# Mutating a minibinder against a nuclear transport factor 2 family protein

The target is a nuclear transport factor 2 family protein from Acidimicrobiales.

Target sequence: MDAPNPEVTQAVVDRVLIDSLQRAYADGVTRRSWGDVASLFLPDATVSLDLVTRPSIELDGPDAIVGFIGPAVDDFEFFEFAIVNSYVDLWPGADPTLATSRVFMCELRVPRGSKERSDAFGRYDDTYRKVDGTWRIASRRYRSLARFPDGTIHPFGG

Starting binder sequence: MKPKPAFAYIDEDGEIRLQNFLYDINIKLSKEYKAGEKYPVKDEDGNDVILYVKLKEDFKDAH

Predicted structure:
């Protein structure tokens, strides 16, 4: 009796679970459901916001993370978060509890009191940990790439 | 226990203002607080808080 290759099977499962986690983030921020968004991060997760023109902002823990994001999103009457593309690297160092990703994303927005779009484009470099069978975000580095209509374009990859 | 986060922003005129979201936390603000920094402080009730300071314009970037 030949069993399936369990490593290949688990890799498929983990890619689906991490993809679902990334989609849950996009869904949660678009719905402005901050409890749902907070639950996607480990209790000791960190977020670093690299705004390129300023020192990075370091957020420690889910409450700080959503406490920063929520008021920023609240400035917009229209807000949709889109994943442009995601690349996931499983099990660095052959550790089945770790994963990383590079996510290109954007926010499609209209500020309150305005008829004009205010779109922002960025990149996440995320790490994930599987704890008790559940993948959560362990760290995120956000790097600003472009904003329209007003913003400097910061080319990817330098 | 873990201190709750609080937020303040520096507006275009250089004025620092509280911006609470998850918690209703009152902190005496200092004009010496700088954007991009975080400060362990006490709220008006004596509870430990971590104050995150940002520029108003930081809201315009993606998250």
């Amino acid at each position: 009796m030949d069993a399936p290759n369990p490593e290949v099977t688990q890799a498929v499962v983990d890619r689906v679970l991490i993809d679902s986690l990334q989609r849950a983030y996009a869904d949660g921020v678009t719905r402005r459901s901050w409890g749902d968004v907070a639950s996607l991060f480990l209790p000791d997760a960190t977020v670093s916001l690299d705004l390129v023109t300023r020192p990075s902002i370091e957020l420690d823990g889910p409450d700080a993370i959503v406490g920063f994001i929520g008021p920023a999103v609240d400035d917009f009457e229209f807000f949709e978060f889109a994943i442009v593309n995601s690349y996931v690297d499983l099990w660095p160092g052959a550790d089945p509890t770790l994963a990383t990703s590079r996510v290109f994303m954007c926010e499609l927005r209209v500020p309150r009191g305005s008829k004009e779009r205010s779109d922002a484009f960025g990149r996440y470099d995320d790490t994930y940990r599987k704890v008790d069978g559940t993948w959560r975000i362990a760290s995120r580095r956000y790097r600003s790439l472009a904003r329209f209509p007003d913003g400097t374009i910061h080319p990817f990859g330098g | 226990m873990k201190p709750k986060p609080a937020f303040a922003y520096i507006d275009e005129d250089g004025e620092i203002r509280l911006q609470n979201f998850l918690y209703d936390i009152n902190i005496k603000l200092s004009k010496e607080y700088k954007a991009g920094e975080k400060y362990p402080v006490k709220d008006e009730d004596g509870n430990d808080v971590i104050l995150y300071v940002k520029l108003k314009e930081d809201f315009k970037d993606a998250h």

All structures here are computed, so every binding effect is a prediction, not a measurement.

## The binder's strands and neighboring loops

The variant carrying Leu22→Pro and Lys54→Leu is predicted to gain binding strength over the starting design. On the binder's fourth strand, Lys54 lies against target Phe68; leucine keeps that contact and adds target Ile57, plausibly suiting this nonpolar patch better than a charged side chain. Pro22 gives up its predecessor's loop contacts with target Asp63, Val66 and Gly67. Neither mutation can be credited alone, and both enter the reference, the best design so far, on which each new variant is built.

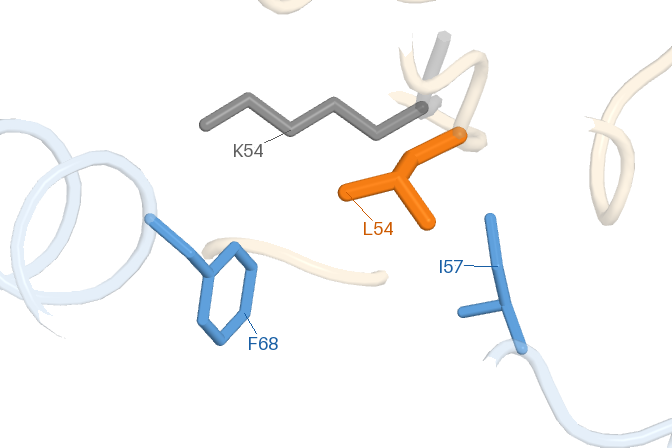
Lys54→Leu beside target Ile57 and Phe68, with the old side chain gray, the new one orange and target residues blue. Each close-up shows one of several predicted models, with close polar atoms joined by dashes; the text counts only contacts that most of the models share.

It seems that Pro5→Met with Leu54→Ile, placed in the reference, is highly unfavorable to predicted binding. Met5, on the first strand, keeps target Ala64 but loses Asp63, while Ile54 touches the same partners as leucine. Binder Tyr52 shifts its hydrogen bond from the backbone of target Asp60 to that of Glu58, suggesting that the strands sit differently.

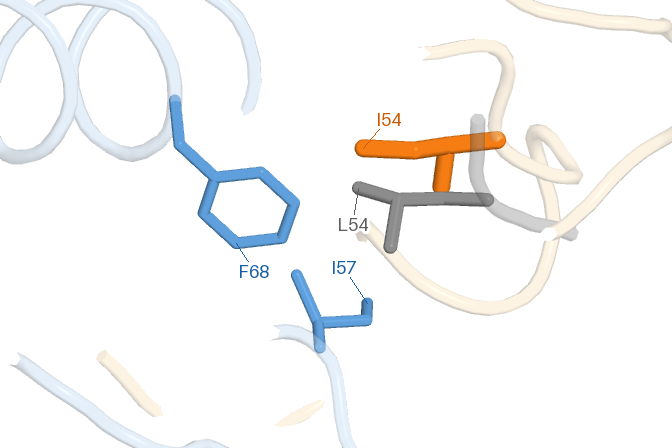
Leu54→Ile beside target Ile57 and Phe68.

Per the model, Tyr52→Val with Asp61→Glu probably impairs recognition of the target. Tyr52 reaches from the fourth strand to target Ile57, Leu59 and Ala64 and hydrogen-bonds to the Asp60 backbone. Valine, shorter and without a hydroxyl, only grazes this surface. Glu61, in the binder's tail, preserves the aspartate's contacts, so the missing tyrosine is the likelier cause.

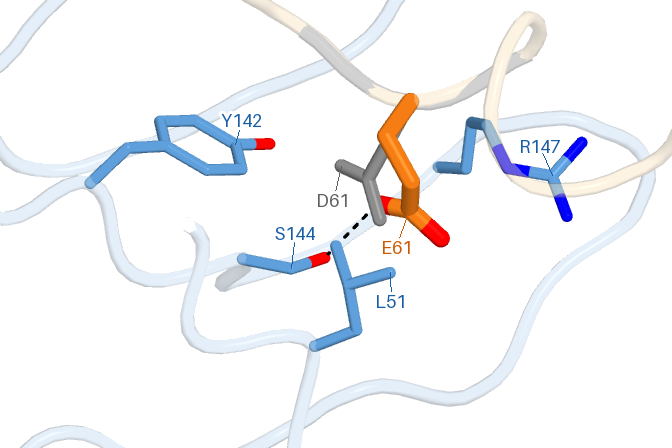
Asp61→Glu among target Leu51, Tyr142, Ser144 and Arg147.

Lys38→Arg likely disfavors complex formation in the model. On the third strand, both side chains hydrogen-bond to the backbone of target Glu58, but only lysine forms a salt bridge with target Asp60. Positive charge alone appears insufficient, perhaps because arginine's broader tip fits poorly between these partners.

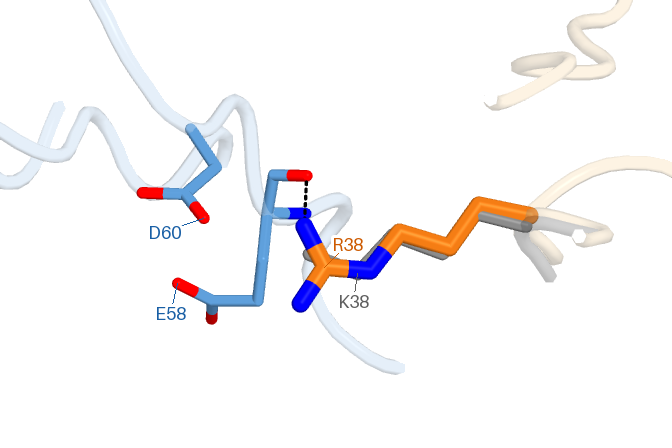
Lys38→Arg beside target Glu58 and Asp60.

## The helix, the tail and the strands alongside

From what the model says, Phe59→Leu likely has little effect on binding. This binder helix position loses target Phe68 but stays against Ala72, so the aromatic ring looks dispensable. The reference keeps phenylalanine.

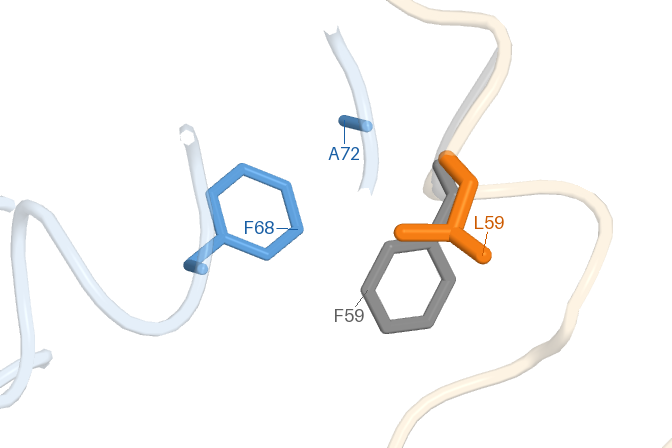
Phe59→Leu beside target Phe68 and Ala72.

The modeled interaction of the Ala62→Leu variant keeps roughly the strength of the reference. In the tail, Ala62 nestles among target Met105, Glu107, Ala120 and Tyr142. Leucine also reaches target Phe121, Gly122 and Ser144, while binder Lys60 loses contact with target Arg147. There appears to be room for bulk but no net reward, and alanine stays.

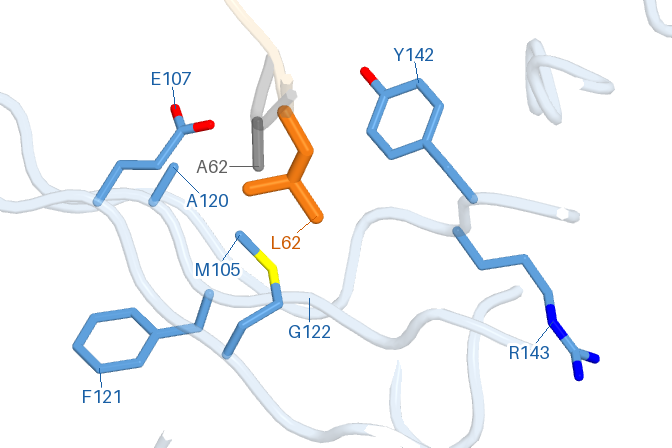
Ala62→Leu among target Met105, Glu107, Ala120, Phe121, Gly122 and Tyr142.

Placed in the reference, Phe7→Tyr with Lys38→Asn seems strongly unfavorable to computed binding. On the first strand, Tyr7 gains a hydrogen bond to the backbone of target Ala64 but loses contact with Leu59. Short, neutral Asn38 makes neither the salt bridge to target Asp60 nor the hydrogen bond to Glu58. Either mutation could contribute.

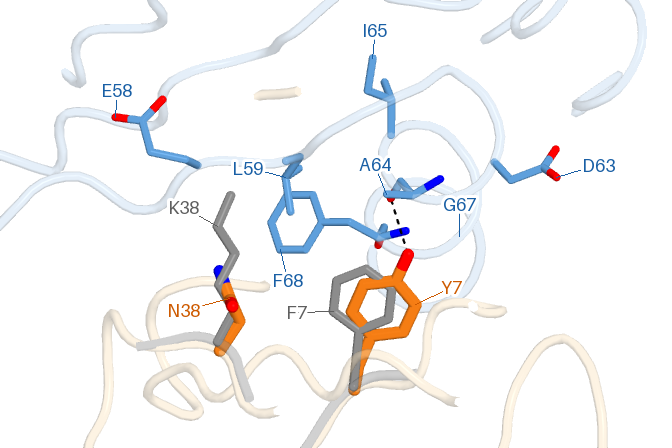
Phe7→Tyr and Lys38→Asn near target Glu58, Leu59, Ala64, Gly67 and Phe68.

Per the model, Glu57→Gln with His63→Trp probably impairs recognition. Neutralizing Glu57 in the binder's helix removes its salt bridge to target Arg147. The binder's terminal His63 hydrogen-bonds through its backbone to target Tyr25, Glu107 and Tyr124, and through its side chain to Glu107. Tryptophan finds nonpolar partners in target Val73, Phe76 and Phe79 but forfeits those bonds, possibly a poor trade.

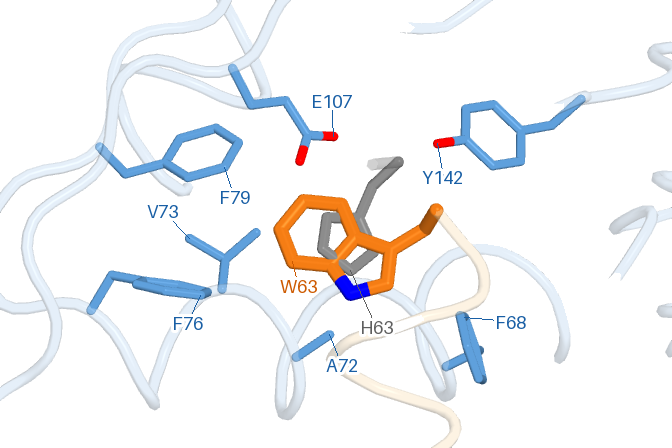
His63→Trp among target Phe68, Ala72, Val73, Phe76, Phe79 and Glu107.

Asp61→Leu with His63→Asp is expected to disfavor complex formation. Leu61 loses the hydrogen bonds to target Ser144 and Arg109, its backbone bonding to Tyr142 and Arg147 instead. Asp63 retains almost none of histidine's contacts and may be repelled by target Glu107. The tail appears to lose its seating.

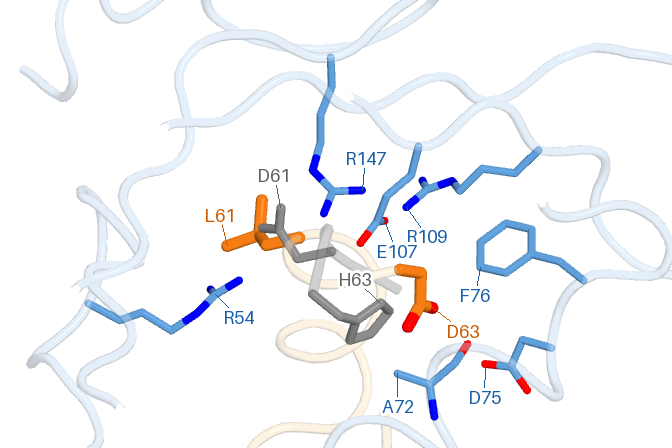
His63→Asp and Asp61→Leu, with the old binder overlaid on the new pose, near target Arg54, Glu107, Arg109 and Arg147.

From what the model says, Glu57→Tyr likely diminishes binding. Tyrosine rests against target Arg147 and hydrogen-bonds to it, but the salt bridge is gone. This single mutation suggests that the helix position benefits from negative charge.

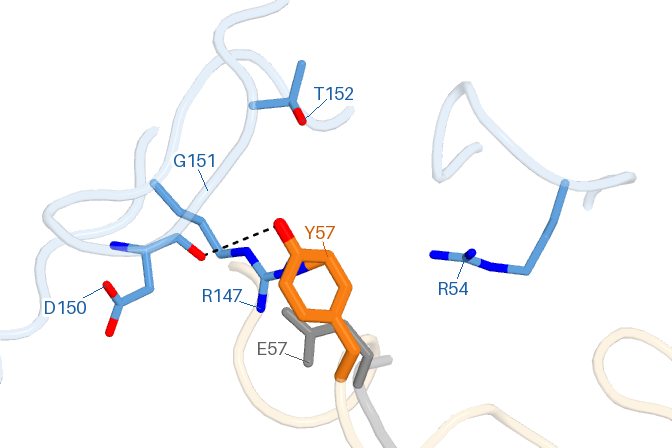
Glu57→Tyr near target Arg54, Arg147 and Asp150.

The variant with Pro5→Asp and Asp58→Asn keeps about the predicted strength of the reference and is not adopted. Asp5 loses target Asp63, while Asn58, in the helix, surrenders a salt bridge to target Arg54 and only brushes Leu51. Binder Glu57 gains a backbone hydrogen bond to that arginine, which may compensate.

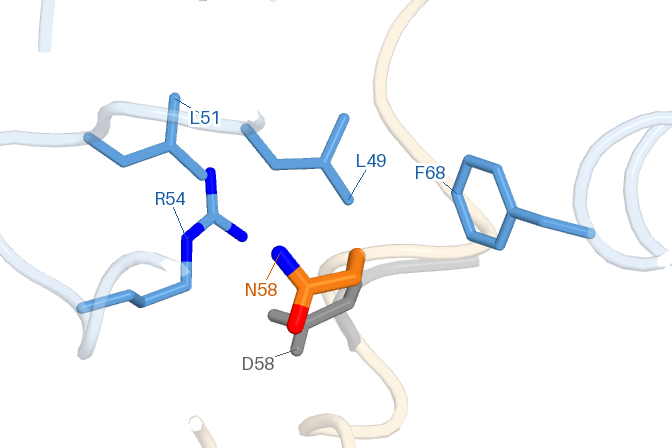
Asp58→Asn near target Leu49, Leu51, Arg54 and Phe68.

## Along the target's Ile57–Asp60 strand and adjoining helix

It seems that Phe7→Tyr with Lys38→Val is unfavorable to modeled binding. Tyr7 again trades target Leu59 for a hydrogen bond to Ala64. Val38 loses lysine's polar links but touches target Ile57, which may explain why this variant suffers less than its Asn38 counterpart.

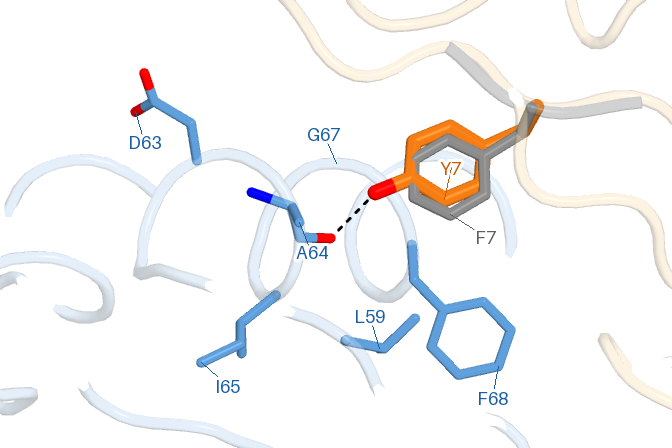
Phe7→Tyr near target Leu59, Ala64, Gly67 and Phe68.

Per the model, Gly36→His with Phe59→Leu probably enhances recognition of the target. Gly36, on the third strand, hardly reaches the target, whereas histidine leans on target Arg54 and hydrogen-bonds to the Pro55 backbone. Leu59 keeps target Ala72 and loses Phe68. Because Phe59→Leu alone makes little difference, the gain probably comes from His36 or from the pairing. Both join the reference.

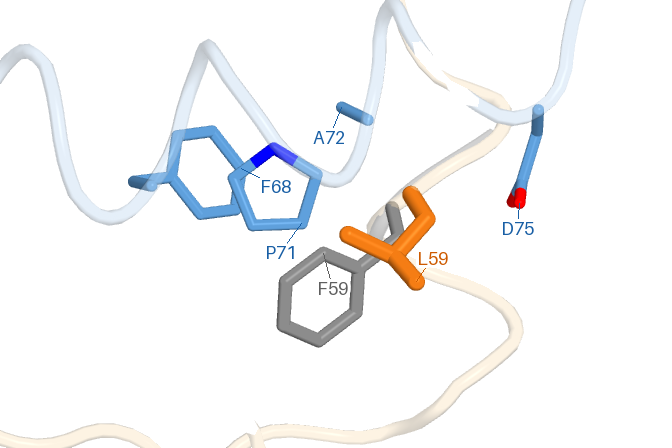
Phe59→Leu near target Phe68, Pro71, Ala72 and Asp75.

Gln19→Arg likely favors complex formation in the model. From a binder loop, glutamine simply touches target Pro71. Arginine keeps that contact, hydrogen-bonds to the proline's backbone and forms a salt bridge with target Asp75. Its length and charge appear to suit this acidic end of the target helix, and it is carried forward.

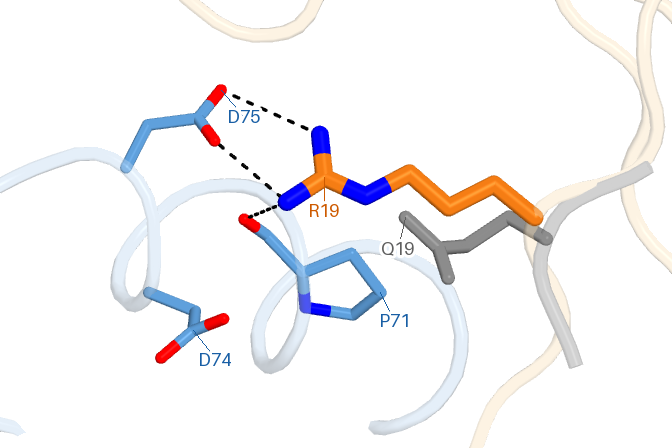
Gln19→Arg beside target Pro71, Asp74 and Asp75.

From what the model says, Lys2→Leu with Lys38→Phe likely diminishes binding. Near the binder's amino terminus, Lys2 skims target Pro43 and Asp44, whereas Leu2 lies against Asp60 without complementing its charge. Phe38 finds no lasting partner, so losing lysine's links to target Glu58 and Asp60 is a plausible cause.

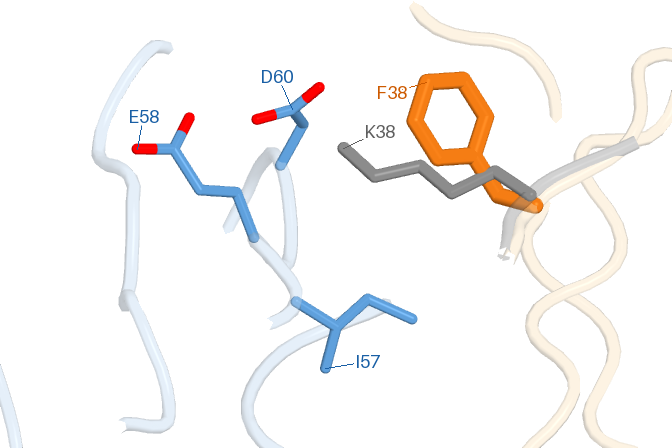
Lys38→Phe near target Ile57, Glu58 and Asp60.

## Around target Arg54 and Arg147

The predicted interaction of the variant with Leu55→Asp and Asp61→Arg loses a great deal of strength against the reference. Asp55, on the fourth strand, adds a salt bridge to an existing contact with target Arg54. In this reference, however, binder Asp61 pairs with target Arg54 and Arg147, and Arg61 puts a positive charge beside both. That repulsion probably outweighs the new bridge.

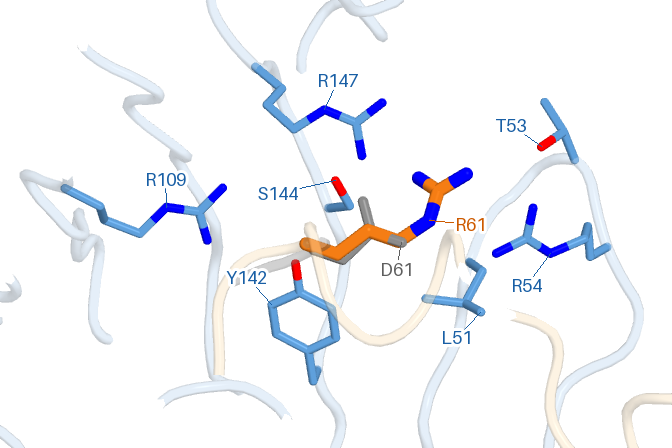
Asp61→Arg among target Leu51, Arg54, Arg109, Ser144 and Arg147.

## The whole interface

The best design carries Gln19→Arg, Leu22→Pro, Gly36→His, Lys54→Leu and Phe59→Leu. It is predicted to bind far better than the starting design, and its interface is modeled with confidence.

Final binder sequence: MKPKPAFAYIDEDGEIRLRNFPYDINIKLSKEYKAHEKYPVKDEDGNDVILYVLLKEDLKDAH

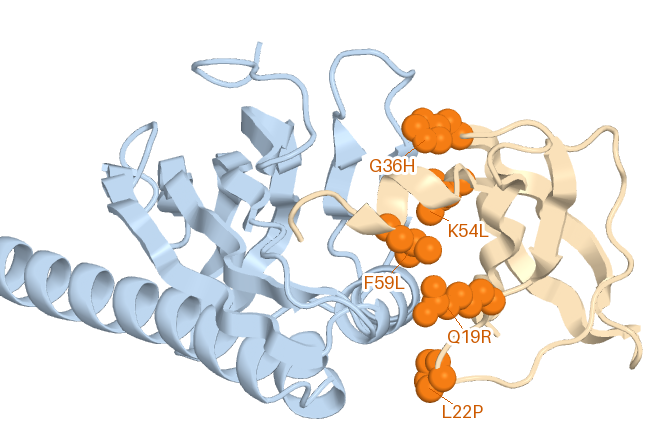
The final complex, with the target pale blue, the binder pale orange and side chains that differ from the start as orange spheres.

The predictions favor a binder that covers the target's nonpolar surface around Ile57, Leu59, Ala64, Phe68 and Pro71, here with binder Phe7, Phe21, Tyr52, Leu54 and either leucine or phenylalanine at position 59. Around that patch, they favor polar side chains with suitable reach: binder Arg19 for target Asp75, binder His36 for the backbone of target Pro55, and binder Lys38 for target Asp60.

In the binder's helix and tail, they favor acidic residues at positions 57 and 61, facing target Arg147 and Arg54, and a terminal histidine that hydrogen-bonds to target Glu107. Extra bulk at binder position 62 brings no predicted gain. The predictions argue against replacing binder Lys38, even with arginine, or removing the charge of Glu57. On the less direct evidence of paired mutations, they also discourage shrinking binder Tyr52, replacing His63, putting a positive charge at position 61, or combining Met5 with Ile54.